Scientist: The surface this nanobody covers is a helical face of a Deinococcus HigB family toxin, from a type II toxin-antitoxin system.

The target sequence is: MMTICHHVCMPMNVIAWKKLKTFADRYPDALEPLDHWYKLARKANYTSFADVKEDFGSADWVGGYIVFNIGGNKYRLIVFPNFEGKRLLVEAIFTHKEYDAWKP

The starting binder is: QVQLVESGGGLVQAGGSLRLSCAASGYTDDIFFMGWYRQAPGKERELVAGINFLSSSKYYADSVKGRFTISRDNAKNTVYLQMNSLKPEDTAVYYCAAAEFGEELNIYWGQGTQVTVSS

Folding the sequences together gives this model.
């Protein structure tokens, strides 16, 4: 049984991180928890949502995207994963109120 | 490549005041935010106050609003935290932090300065 293959072992590529700059300007208490999320996620080797949930127990899978809780439930980070391609696309970050208005 | 040096911590009685200073040196051109975090024993580190270098807007945690004031010396890469009406619950290690946004977010931290407020 192969324990490691070349593609499965690659760390995640976190894309569109700069979208968070405008949010952090308005909500600077999100800076440190977003930095923590980013550094953990970019080192990870996720093959499925179950792997994500081992690192982020409060994360939710919602219709093809992942919602992360940031800053002790103050903020929602929206990420579209491509596990096969080792990509995590940052779509948005919202307060609770903004997320409720946005969610389909 | 940003170094942060805090100063101004110490022991003070409740109701007193302290002023913390944080001087940034090195490659500071890309810093967009500087702020003060604190961590008390057994608690998570929290952002206390911060200033955005682009917008000049200031942030304060609810627990310190009206008592703490953050300011910046625009001629120097230095931020200050004036802490008034100190309470024992303000006792913590205070860390200066600076954030820059290149390809990634980077947060630089000072070594921390102890603030102790006795009753």
């Amino acid at each position: 049984m192969m324990t490691i293959c070349h593609h499965v072992c690659m760390p995640m590529n976190v894309i569109a991180w700069k979208k968070l700059k405008t949010f952090a300007d308005r909500y600077p208490d999100a800076l440190e928890p977003l930095d923590h999320w980013y550094k953990l996620a970019r080192k990870a080797n996720y093959t499925s949502f179950a792997d994500v949930k081992e690192d982020f127990g409060s994360a939710d899978w919602v219709g093809g995207y992942i919602v992360f809780n940031i800053g002790g439930n103050k903020y929602r980070l929206i990420v579209f994963p491509n596990f096969e391609g080792k990509r995590l696309l940052v779509e948005a970050i919202f307060t609770h109120k903004e997320y409720d208005a946005w969610k389909p | 490549q940003v170094q942060l040096v805090e100063s101004g911590g110490g022991l003070v009685q409740a109701g007193g005041s302290l002023r913390l200073s944080c001087a940034a040196s090195g490659y500071t051109d890309d810093i967009f935010f500087m702020g003060w975090y604190r961590q008390a024993p057994g608690k998570e580190r929290e952002l206390v106050a911060g200033i955005n270098f682009l917008s000049s807007s200031k942030y304060y945690a609810d627990s310190v609003k009206g008592r703490f004031t953050i300011s910046r010396d625009n001629a120097k890469n230095t931020v200050y935290l004036q802490m008034n009406s100190l309470k024992p619950e303000d006792t913590a290690v205070y860390y200066c932090a600076a954030a820059e946004f290149g390809e990634e977010l980077n947060i630089y931290w000072g070594q921390g300065t102890q603030v102790t407020v006795s009753s």

How do they meet, numbering sequentially along each chain rather than by an antibody scheme?

Colleague: The binder's three CDR loops and part of its framework cover the target's hydrophobic W17, P28 and L31, along with charged neighbours such as K21, E32 and D35. All structures and outcomes here come from computation, with no assay behind them. Each mutant is built on and compared with the incumbent, the best design so far.

Scientist: The binder's F33, in CDR1, rests against target P28 and L31. Gain, loss or no change from F33V?

Colleague: A large predicted loss. The mutant finds no reliable pose, probably because valine is too short to span both residues.

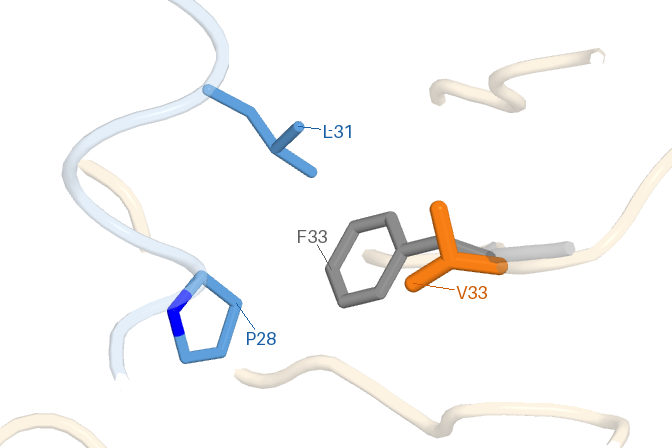
F33V laid onto the earlier pose near target P28 and L31, with the old side chain gray, the new one orange and target residues blue. Here and below, any dashes link polar atoms that lie close in one sampled model; the description keeps to bonds found in a majority of the models.

Scientist: Its neighbour F32 touches target L31. Is binding diminished in the F32E mutant?

Colleague: No; it is predicted to be enhanced, and this becomes the incumbent. The glutamate forms a salt bridge with target K21, and binder F101 picks up L31, though binder N52 loses its hydrogen bond to target D25. The charge pair plausibly outweighs that loss.

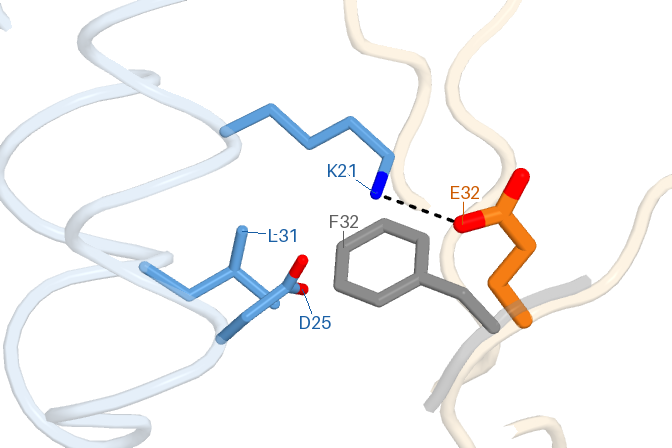
F32E with target K21, D25 and L31.

Scientist: In CDR3, L105 lies against target L31 and D35. Does L105H damage binding?

Colleague: It does; predicted binding suffers badly, and no dependable pose emerges. A flat, polar ring is probably a poor replacement for leucine beside a hydrophobic patch.

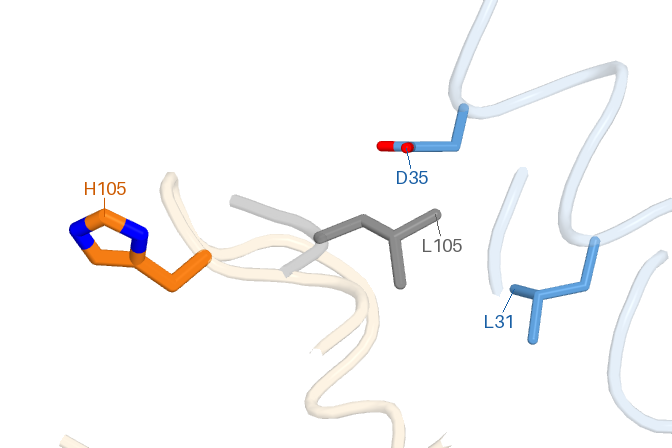
L105H laid onto the earlier pose, with target L31 and D35.

Scientist: F101, also in CDR3, contacts target K21 and L31. Is F101Y harmful or helpful?

Colleague: Very harmful, apparently: the prediction cannot place the binder with confidence. Tyrosine adds only a hydroxyl, so the site may lack room or a partner for it.

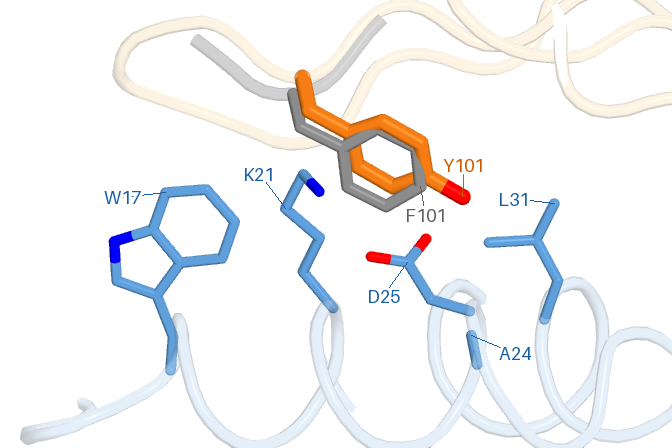
F101Y with target W17, K21, A24, D25 and L31.

Scientist: E104 in that loop leans on target Y38 and forms a salt bridge with target R42. With E104G, is binding tightened or loosened?

Colleague: Tightened, by the look of the prediction, so the substitution is kept. Glycine gives up the salt bridge and only grazes target W17 and Y38. Binder L105 trades target L31 for L34, and binder Y59 loses contact with target D29. Glycine's flexibility may let the loop settle better, though the contacts alone don't explain the gain.

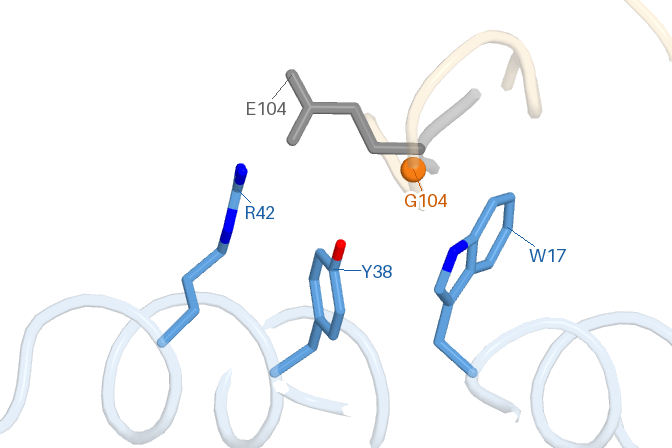
E104G with target W17, Y38 and R42.

Scientist: I107, further along CDR3, sits against target L31, E32 and D35. Could I107L give the binder a tighter hold?

Colleague: No, a much looser predicted hold. Leucine keeps those neighbours and adds backbone hydrogen bonds to target D35 and K39, but the binder shifts and its F33 comes off target P28. Isoleucine's branching near the backbone may help position the whole interface.

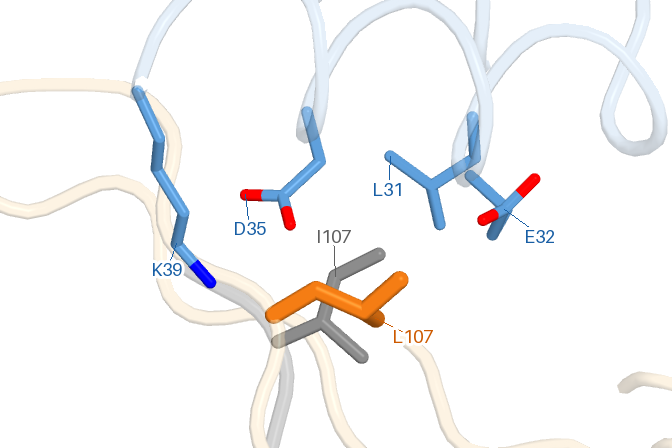
I107L with target L31, E32, D35 and K39.

Scientist: In CDR2, Y59 lies on target P28. Gain, loss or no change from Y59E?

Colleague: A heavy loss in the prediction, with no credible pose. Aromatic rings stack well on proline, and glutamate probably forfeits that contact.

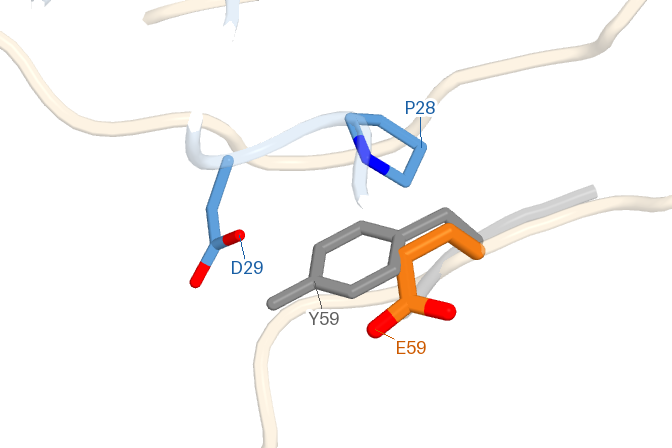
Y59E with target P28 and D29.

Scientist: Back to binder F33, over target P28 and L31. Is binding diminished in the F33L mutant?

Colleague: Yes, greatly diminished, as modelled, and the binder's placement becomes uncertain. Leucine reaches further than valine yet fares similarly, suggesting that the broad aromatic face matters.

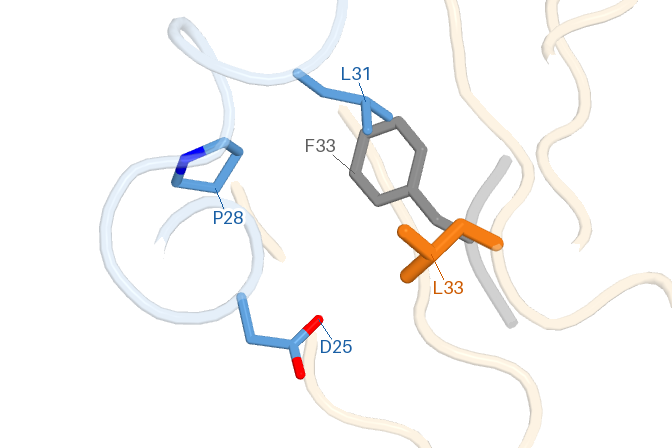
F33L with target D25, P28 and L31.

Scientist: In the incumbent, binder F101 touches target W17, K21 and L31. Does F101M damage binding?

Colleague: It does; computed binding suffers, though less than with tyrosine. Methionine merely brushes K21. Its thin, flexible chain seems unable to fill the space between the three residues.

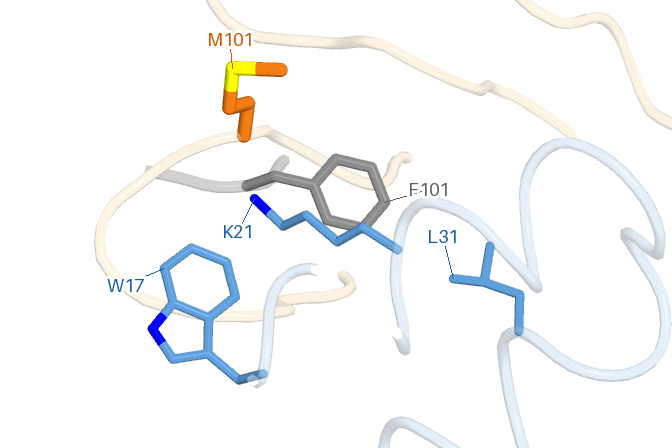
F101M with target W17, K21 and L31.

Scientist: Is F101L, replacing the same ring against W17, K21 and L31, harmful or helpful?

Colleague: Severely harmful, according to the prediction, which yields no trustworthy pose. Being hydrophobic is apparently not enough here.

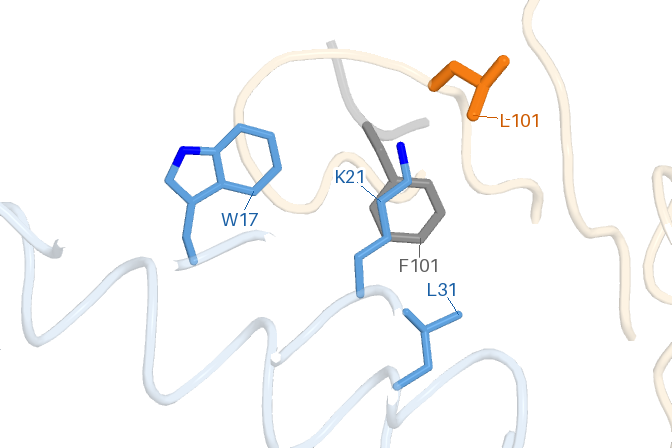
F101L with target W17, K21 and L31.

Scientist: With Y59L, at the binder's CDR2 contact with target P28, is binding tightened or loosened?

Colleague: Much loosened, by the look of the model, with no settled pose. Uncharged leucine does as poorly as glutamate, which points to the missing tyrosine more than to added charge.

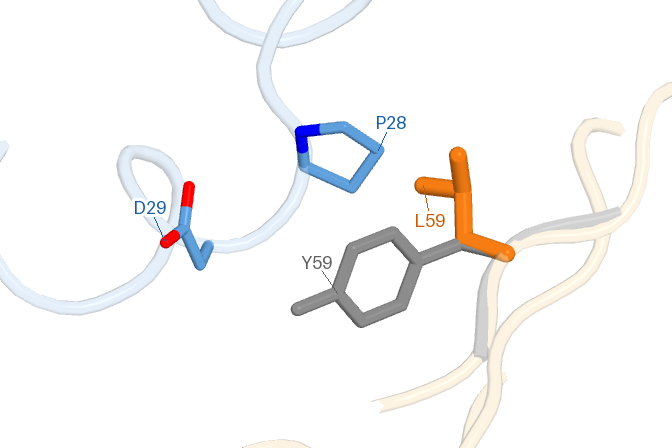
Y59L laid onto the earlier pose, with target P28 and D29.

Scientist: L54, also in CDR2, just skims target K21. Could L54Q give a tighter hold?

Colleague: No, the predicted hold stays similar, and the incumbent stands. Glutamine skims K21 too, so this peripheral position probably contributes little either way.

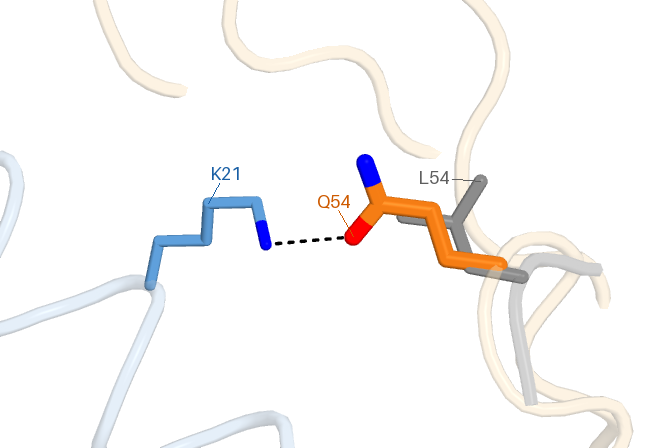
L54Q with target K21.

Scientist: E103 in CDR3 makes only glancing contact with target W17 and Y38. Gain, loss or no change from E103P?

Colleague: A predicted loss. Proline keeps just a faint touch on W17. So small a contact change explains little, but proline's rigid backbone may constrain the loop unfavourably.

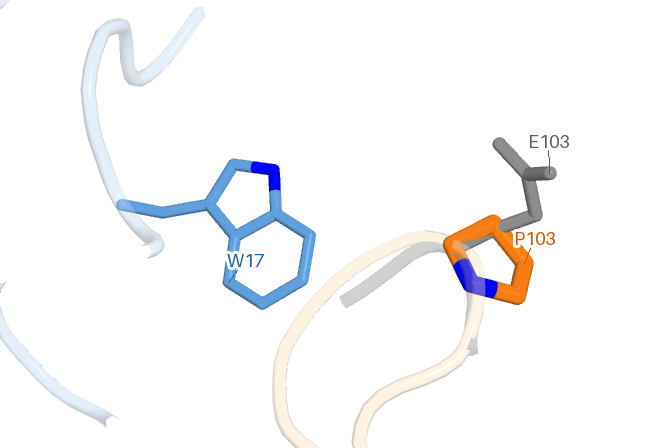
E103P with target W17.

Scientist: Consider binder F101 again, among target W17, K21 and L31. Is binding diminished in the F101I mutant?

Colleague: Yes, sharply diminished in the prediction, with no convincing pose. Three non-aromatic side chains and tyrosine all fall short, so the site seems to need phenylalanine's particular shape and nonpolar edge.

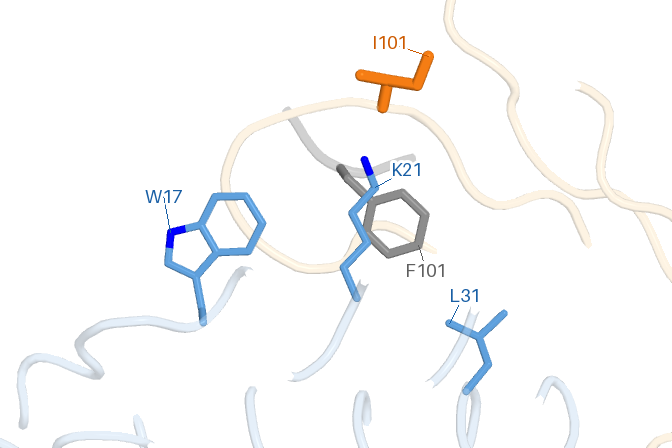
F101I with target W17, K21 and L31.

Scientist: Y59G removes the binder's ring from target P28 altogether. Does it damage binding?

Colleague: It does; modelled binding suffers greatly, and the pose is left undefined. Charged, aliphatic and absent side chains all lose, consistent with a need for the ring on the proline.

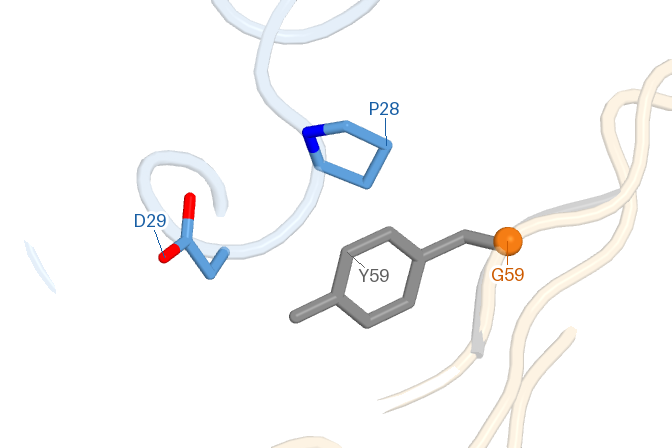
Y59G laid onto the earlier pose, with target P28 and D29.

Scientist: G102 in CDR3 lightly touches target W17. Is G102T harmful or helpful?

Colleague: Helpful, apparently: predicted binding improves, and the substitution is carried forward. Threonine makes no consistent contact with the target, so direct contacts don't explain this. It may steady the loop next to binder F101.

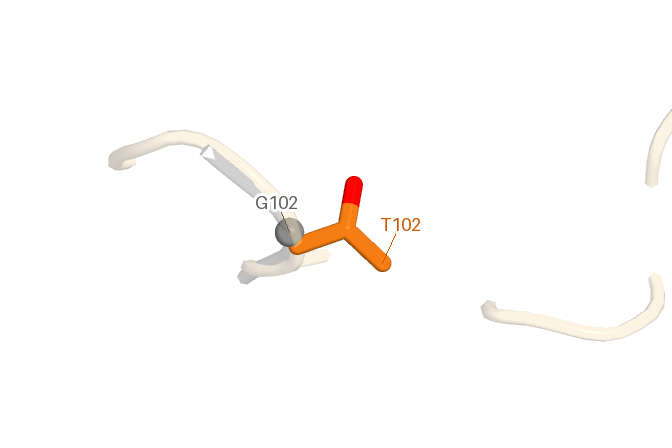
G102T, with no target residue close enough to be drawn.

Scientist: Which design comes out best overall?

Colleague: The one carrying F32E, E104G and G102T. Its predicted binding is far better than the starting design's, although the modelled interface is only moderately confident and real binding is unknown.

Its sequence is: QVQLVESGGGLVQAGGSLRLSCAASGYTDDIEFMGWYRQAPGKERELVAGINFLSSSKYYADSVKGRFTISRDNAKNTVYLQMNSLKPEDTAVYYCAAAEFTEGLNIYWGQGTQVTVSS

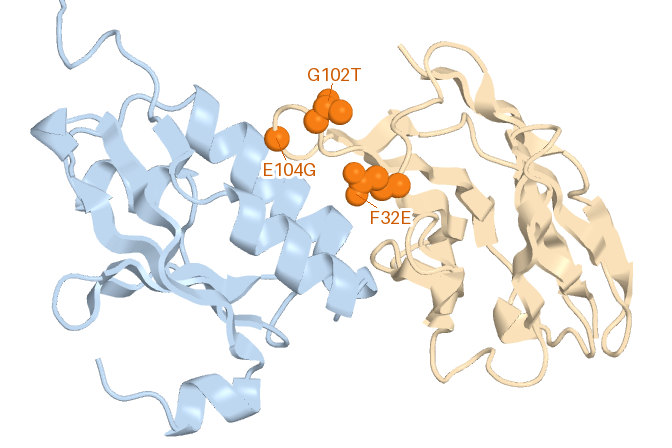
The final complex, with the target pale blue, the binder pale orange and the side chains that differ from the start as orange spheres.

Scientist: So what does this target want from a binder?

Colleague: The predictions favor close-fitting cover for its hydrophobic patch. That means binder F33 across target P28 and L31, Y59 on P28, and F101 against K21 and L31. They also favor leucine at binder position 105, which ends up among target W17, L20, L34, D35 and Y38, and isoleucine at 107, against target L31, E32 and D35.

At the rim, they favor glutamate at binder position 32 to pair with target K21. In the framework, binder R45 pairs with the target's own E32, flanked by binder Y37 and W109, while binder L47 covers target P28 and D29, though no mutant probes these positions. Within CDR3, threonine at 102 and glycine at 104 are preferred, perhaps for loop shape, and CDR2 position 54 accepts leucine or glutamine.

The predictions argue against replacing the rings at binder positions 33, 59 and 101 with non-aromatic side chains, and against histidine at 105 or proline at 103. Even conservative-looking substitutions such as F101Y and I107L carry a large predicted cost on this surface.